A binder for this site on the mobilization protein of a Rhodospirillaceae bacterium faces a helical surface where hydrophobic patches lie among arginines and lysines. It has to cover the nonpolar side chains while leaving their charged neighbours with either a partner or access to water.

Target sequence: MDKTKRTSTIKAHVTRDEYDRLRADATRFNFTMSDYVRRIMTEFKIPQSVLNARAIVDLFKVSADLARLGNLFKMALNDEDFQKSYSDTAQVQKLINDIEKTRQCLFNQILDLSEKSKQHLAL

Starting minibinder, 75 residues: DEEEEEAEELLEALSQMDGEALLDFLGSGELQQRFDRDFRSATNFEDFERVDARYDRIEEAMEKVADEYVEEQNQ

In silico complex, binder last:
Amino acid sequence: MDKTKRTSTIKAHVTRDEYDRLRADATRFNFTMSDYVRRIMTEFKIPQSVLNARAIVDLFKVSADLARLGNLFKMALNDEDFQKSYSDTAQVQKLINDIEKTRQCLFNQILDLSEKSKQHLAL
Amino acid sequence: DEEEEEAEELLEALSQMDGEALLDFLGSGELQQRFDRDFRSATNFEDFERVDARYDRIEEAMEKVADEYVEEQNQ
Repeated sequence: MDKTKRTSTIKAHVTRDEYDRLRADATRFNFTMSDYVRRIMTEFKIPQSVLNARAIVDLFKVSADLARLGNLFKMALNDEDFQKSYSDTAQVQKLINDIEKTRQCLFNQILDLSEKSKQHLAL
Repeated sequence: DEEEEEAEELLEALSQMDGEALLDFLGSGELQQRFDRDFRSATNFEDFERVDARYDRIEEAMEKVADEYVEEQNQ
């Protein structure tokens, strides 16, 4: 498939007033409706600082919940009764290790989003 | 308890933060360091529940800051 060829369609229902404004603007700039709508969609930007603040808090909450689970598993692994009754403690240790890896990835995403948000605000 | 005093100071600071201050704080890594320190010191379920409740409060405060920031941008 040619990388530059447009092969997908997006559909949205709009009000009469919205349609009339879009048509008038497209005509004024000598665009087809399709080209004008595409340019609006590709140039629209949601403020990154707004999106990132809530997203970063949510990412921290996910990381914190994983850490809570990991700590509970660690306490279970140190519990003598669990060790006696559950034979696959190596699998639980692997889960703890995987949780820590995931938390490192989440923290790296938090750092990246925070840095990008600060650069956007500085504009 | 020194850890609980630190948490109350943080909750007070969070109540006065705007979204930009929150972004700086979350990007600093300080919260992750405090979280890991406090949970590492919790060696029994009673201590775990106490630390868990502490950070539930902190997380709720951060949500409030973030939600207010989003709401301000939509006005």

All structures and binding effects here come from computation rather than measurement.

At the start, binder L26, L31, F35 and M62, from helices 2 to 4, gather over the patch around target V57 and F60, while binder F45 and F48 cover target L72 and M75. Binder acids pair with target R54, K61, R68, R103 and K118. Each trial mutates the best design so far, the incumbent.

## Trial 1

F35I/E59M/Q73L in the binder, compared with the incumbent, produces looser predicted binding. In the starting design, F35 lies against target F60, A64 and A67, E59 pairs with target R68, and Q73 meets target V50. The variant cannot be placed reliably, so removal of the E59 charge is only one possible cause.

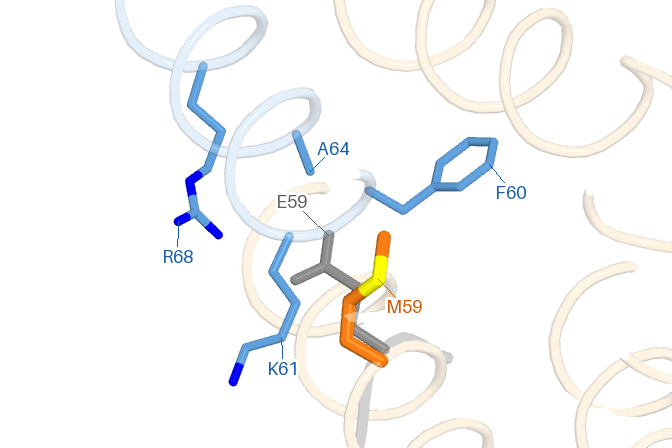
Binder E59M near target F60, K61, A64 and R68, with the old side chain gray, the new one orange and target residues blue. The close-ups each come from a single predicted structure, whose polar contacts are dashed; the text counts only contacts that most of the models share.

## Trial 2

The L23I/L26F/G27F variant, modelled with the target, is seemingly a weaker binder. The original leucines cover target A53, I56 and V57, and G27 grazes target L111 and S114. Adding two aromatic rings may crowd this face of helix 2, though there is no dependable structure to confirm it.

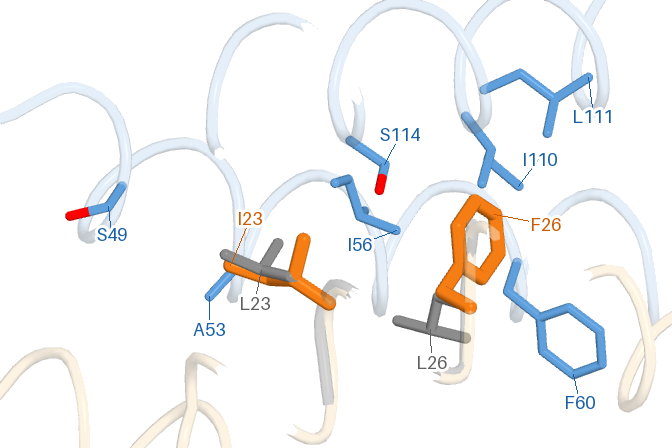
Binder L23I and L26F, laid onto the earlier design's pose, near target A53, I56, F60 and S114.

## Trial 3

The predicted outcome of L23A/D56P/Q73M is essentially no change, and the incumbent stays. A23 loses contact with target A53 but keeps the backbone hydrogen bond to target S114. P56 gives up a salt bridge to target R68, while M73 reaches target P47 as well as V50. Gains may offset losses, but even a helix-straining proline in place of D56 is tolerated in this combination.

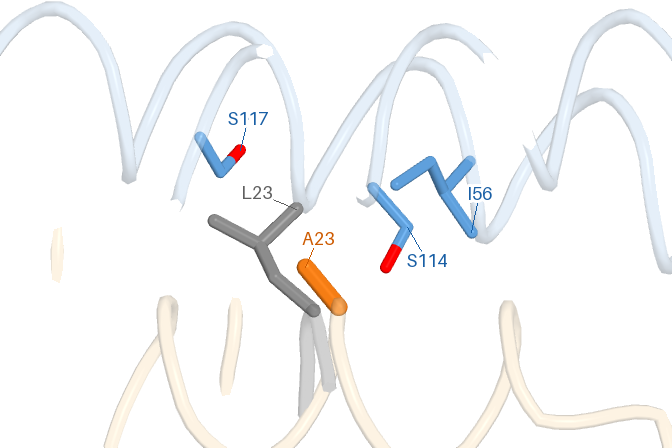
Binder L23A, with the old binder laid onto the new pose, near target I56, S114 and S117.

## Trial 4

The D24W/F35Y/F45E variant, set against the incumbent, is predicted to be a far weaker binder. It removes the partner of target K118, adds a hydroxyl to the ring beside target F60, and puts an acid where phenylalanine covered target L72 and M75. Each is a plausible mismatch, and no trustworthy complex emerges to distinguish them.

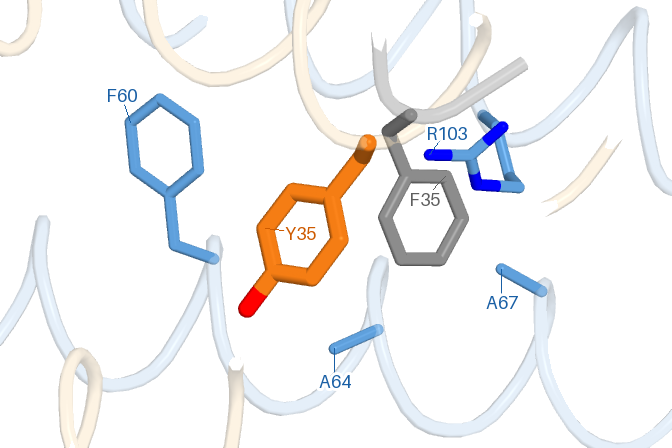
Binder F35Y near target F60, A64, A67 and R103.

## Trial 5

The D52S change seems to do nothing to predicted binding, and is not kept. The aspartate's salt bridge to target R68 gives way to hydrogen bonds with the same arginine, including one involving the backbone. A small, neutral polar residue apparently serves as well as a charge here.

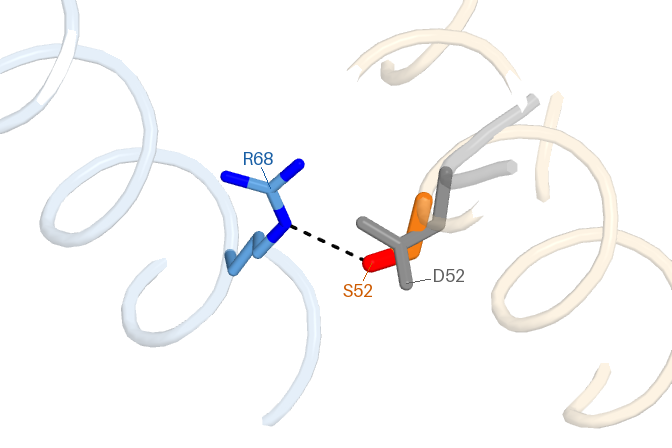
Binder D52S beside target R68.

## Trial 6

A66V in the binder produces predicted binding equivalent to that of the incumbent, which stays. Valine keeps the alanine's contacts with target A53 and R54 and adds V57, but binder E63 stops resting against target K61. There seems to be room for the extra methyl groups, with no net reward.

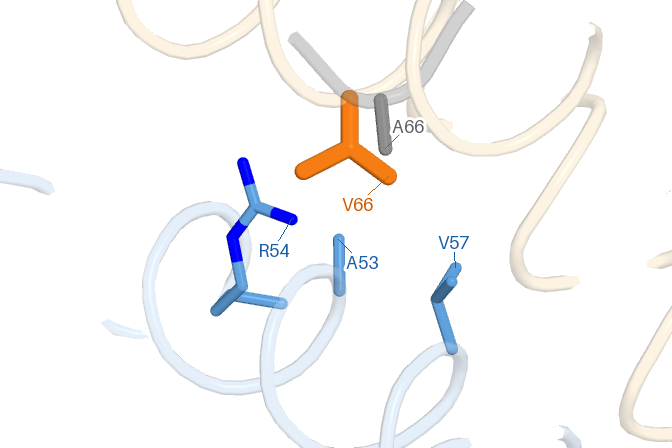
Binder A66V near target A53, R54 and V57.

## Trial 7

Modelled with the target, L22Y/L31T/F48Y appears to bind more weakly. In the incumbent, L22 only brushes target V57, L31 leans on target F60, and F48 sits among target R68, N71, L72 and M75. The shorter, more polar threonine may cover F60 poorly, but the variant's placement is uncertain and either tyrosine could contribute.

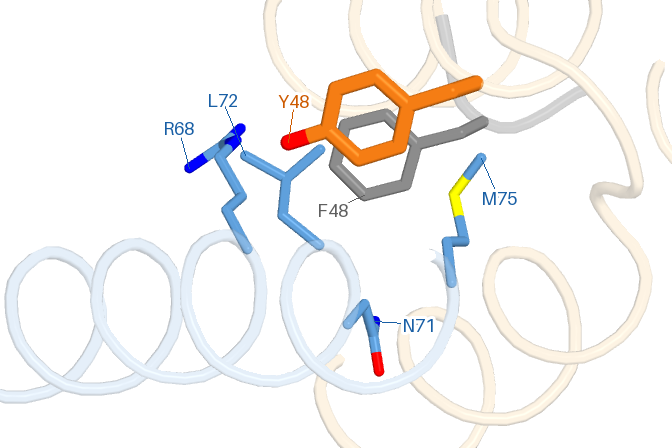
Binder F48Y near target R68, N71, L72 and M75.

## Trial 8

For D36I/D52T/E59M, the computed outcome is a large loss of engagement, with no well-defined complex. Target R103 loses its partner D36, and target R68 loses both D52 and E59. Since D52S alone is neutral, suspicion falls more on the other two acids, or on removing so much negative charge at once.

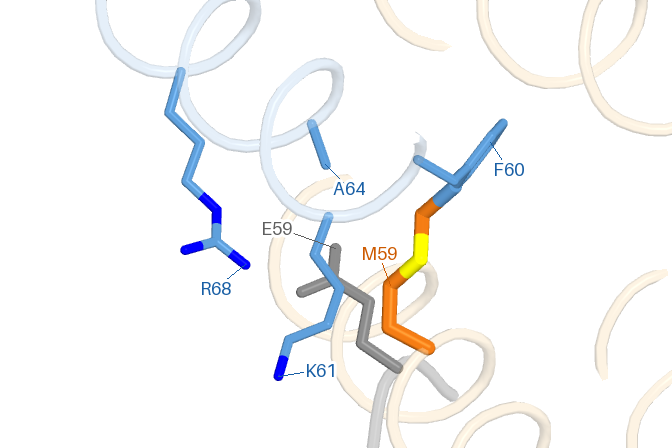
Binder E59M near target F60, K61, A64 and R68.

## Trial 9

The G27A/D52S/V70I variant is a stronger predicted binder, and becomes the incumbent. A27 lightly touches target F107 as well as L111 and S114, S52 again hydrogen-bonds to target R68, and I70 extends from target V50 to target F31. Binder L23 and L26 gain target I56 and F60 respectively, although L23 loses its hydrogen bond and F35 leaves target F60. Given that D52S does nothing alone, the small nonpolar additions are the likelier contributors, but their effects cannot be separated.

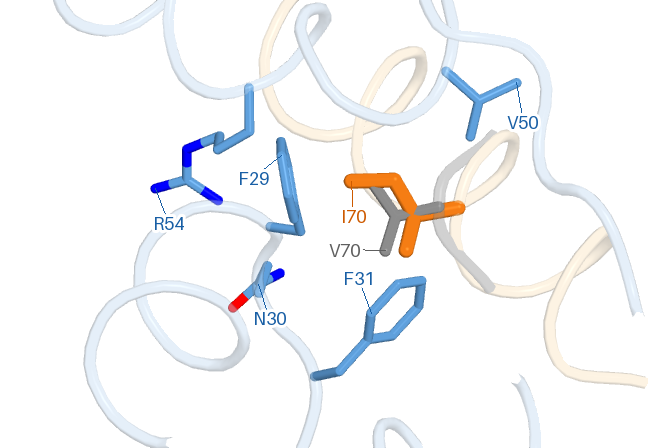
Binder V70I, with the old binder laid onto the new pose, near target F31, V50 and R54.

## Trial 10

The Q32L/F48H/E59M change seems to hurt predicted binding. L32 adds target F60 to its contact with F107, and H48 keeps the phenylalanine's neighbours while hydrogen-bonding to target N71. However, M59 cannot form the salt bridge to target R68, and binder S52 loses its hydrogen bonds to that residue. Depriving the arginine of polar partners may outweigh the new contacts.

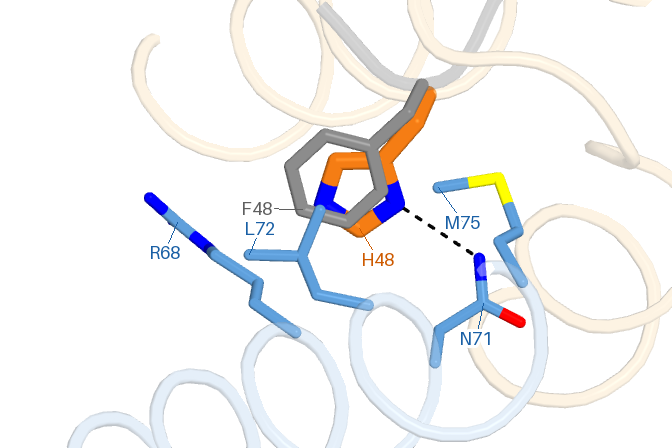
Binder F48H near target R68, N71, L72 and M75.

## Trial 11

L31G/F48L/E59D, compared with the incumbent, produces much looser predicted binding and no reliable arrangement of the chains. Glycine removes a side chain from target F60 and may destabilize helix 3. Leucine offers target L72 and M75 a different shape, and aspartate has less reach toward target R68. Any of these could matter.

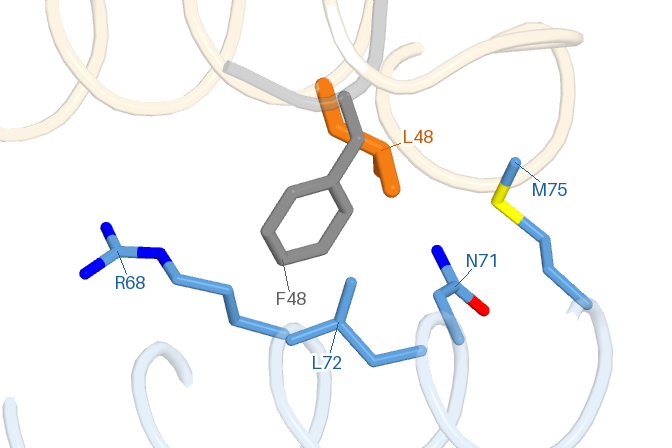
Binder F48L near target R68, N71, L72 and M75.

## Trial 12

The L26E/D67E/Y69R variant is seemingly a far weaker binder when modelled, and its position on the target is unresolved. L26 normally lies among target I56, V57 and F60, where burying a carboxylate should be expensive. That is a likely cause, though the variant also lengthens the acid paired with target R54 and swaps the ring on target V50 for a charge.

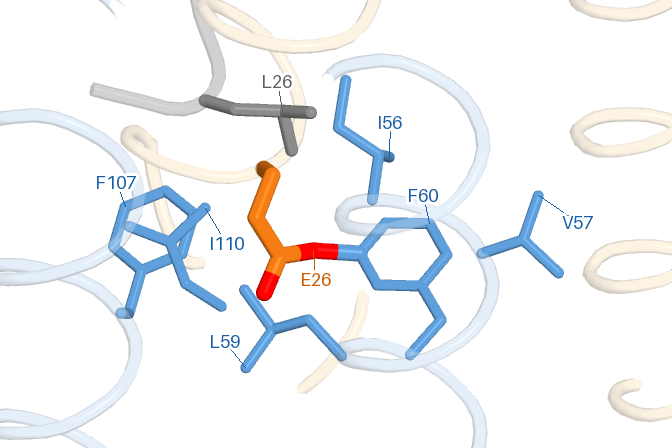
Binder L26E near target I56, V57, F60 and I110.

## Trial 13

The predicted outcome of L26I is an improvement, and the mutation is carried forward. Isoleucine keeps target I56 and F60 but trades V57 for I110. Elsewhere, binder M62 leaves target V57, and binder E63 is no longer close to the like charge of target D58. This single mutation preserves size and hydrophobicity, so the gain probably comes from shape: branching nearer the backbone seems to suit the space between target I56 and I110.

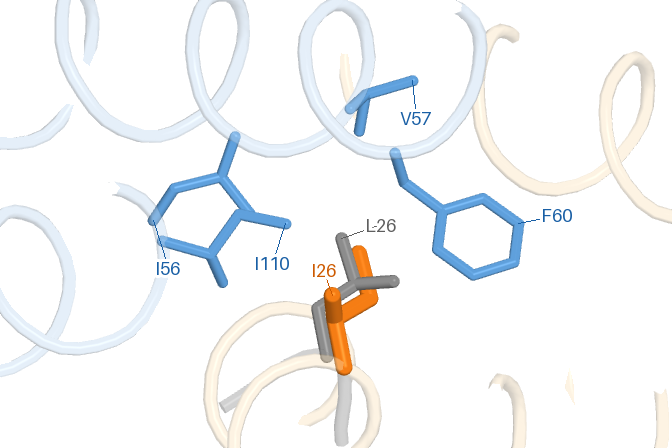
Binder L26I near target I56, V57, F60 and I110.

## Trial 14

Set against the incumbent, F35V/F48Q/M62I is predicted to bind more strongly, and takes its place. V35 touches target F60 and A64, where the phenylalanine lay on A64, A67 and R68. Q48 still rests against target L72 and M75, and it hydrogen-bonds to target N71 and the backbone of R68. I62 holds target F60 and recovers V57.

Binder F39 and A42 also gain backbone hydrogen bonds to target N71, while some polar links disappear, including the salt bridge from binder D67 to target R54. Compact packing and a better-satisfied N71 plausibly explain the gain, but no single mutation can take the credit.

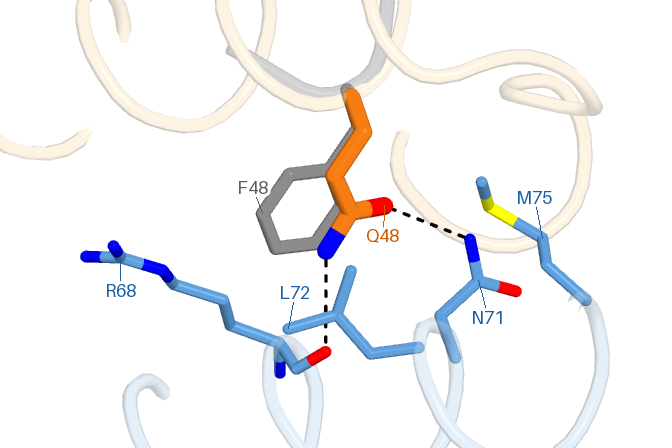
Binder F48Q near target R68, N71, L72 and M75.

## Trial 15

The Q32E/F39Y/R40S change seems to leave predicted binding where it is, so the incumbent remains. E32 stays on target F107 and adds a hydrogen bond to target S63 and a salt bridge to target R103. Y39 repeats the phenylalanine's contacts, and S40, like the arginine, only skims target N71. The new polar bonds may merely repay the cost of shedding water.

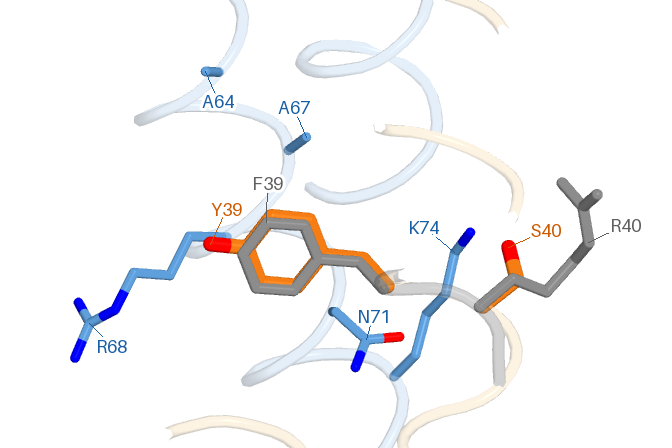
Binder F39Y and R40S near target A67, R68, N71 and K74.

## Trial 16

A27V/S52Y/E63R in the binder produces far looser computed binding. V27 settles against target L111, and Y52 touches target R68 without the serine's hydrogen bond. R63 meets target V57 and pairs with target D58, abandoning the glutamate's salt bridges to target R54 and K61. A positive charge near those basic residues may be costly, as may the added bulk at 27 and 52, and new salt bridges elsewhere do not compensate.

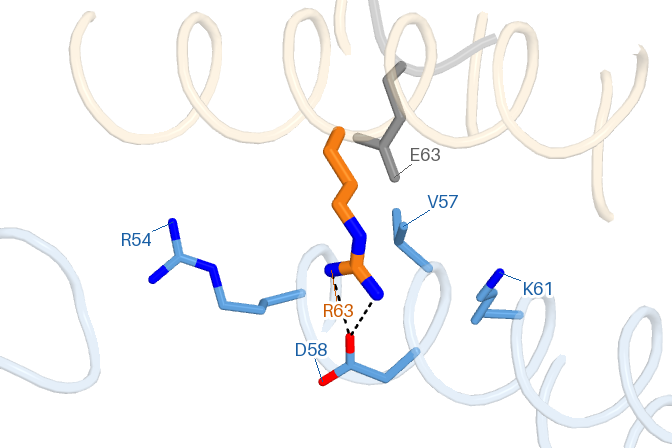
Binder E63R near target R54, V57, D58 and K61.

## Trial 17

In the model, L31H/D36N/E63Q appears to be a much weaker binder, with no convincing bound structure. Histidine brings polarity to a position facing target F60. The amides roughly preserve the acids' shapes but cannot form their salt bridges to target R103, R54 and K61. This suggests that charge matters, although L31H could also account for the loss.

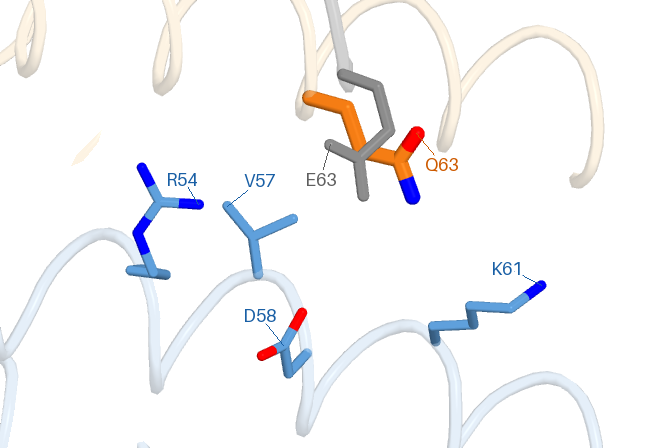
Binder E63Q near target R54, V57, D58 and K61.

## What this target wants

The best design is the one from trial 14, carrying L26I/G27A/F35V/F48Q/D52S/M62I/V70I. It is predicted to bind far better than the start, through a confidently modelled interface.

Final sequence: DEEEEEAEELLEALSQMDGEALLDFIASGELQQRVDRDFRSATNFEDQERVSARYDRIEEAIEKVADEYIEEQNQ

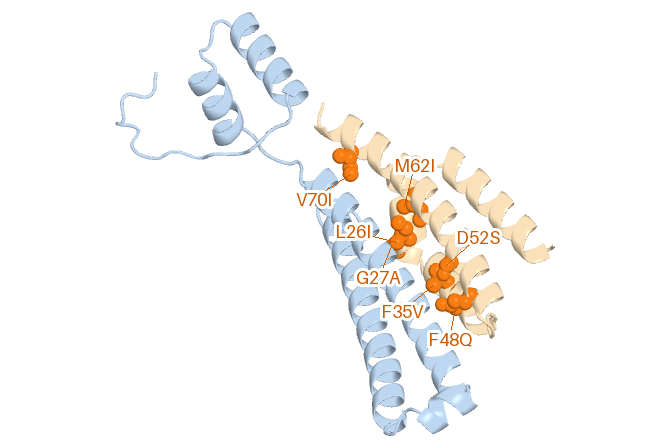
The final complex, with the target pale blue, the binder pale orange and side chains that differ from the start as orange spheres.

The predictions favor an aliphatic cluster around target F60, made of binder I26, L31, V35 and I62, with L23 and I70 extending the cover toward target A53 and V50. Only the benefit of I26 is shown in isolation. Toward target R68 and N71, they favor hydrogen-bonding side chains, glutamine at binder position 48 and serine or aspartate at 52, beside an aromatic ring at 39. Around the edge, they favor keeping binder D24, D36, E59 and E63 opposite the target's basic residues K118, R103, K61 and R54.

The things to avoid are inferred from combined mutations: charge or an aromatic ring at binder position 26, glycine or polar residues at 31, bulk at 27, and removal or reversal of those edge charges. Extra contacts alone often bring no predicted gain. What the predictions reward is close-fitting nonpolar packing that leaves the neighbouring polar groups with suitable partners.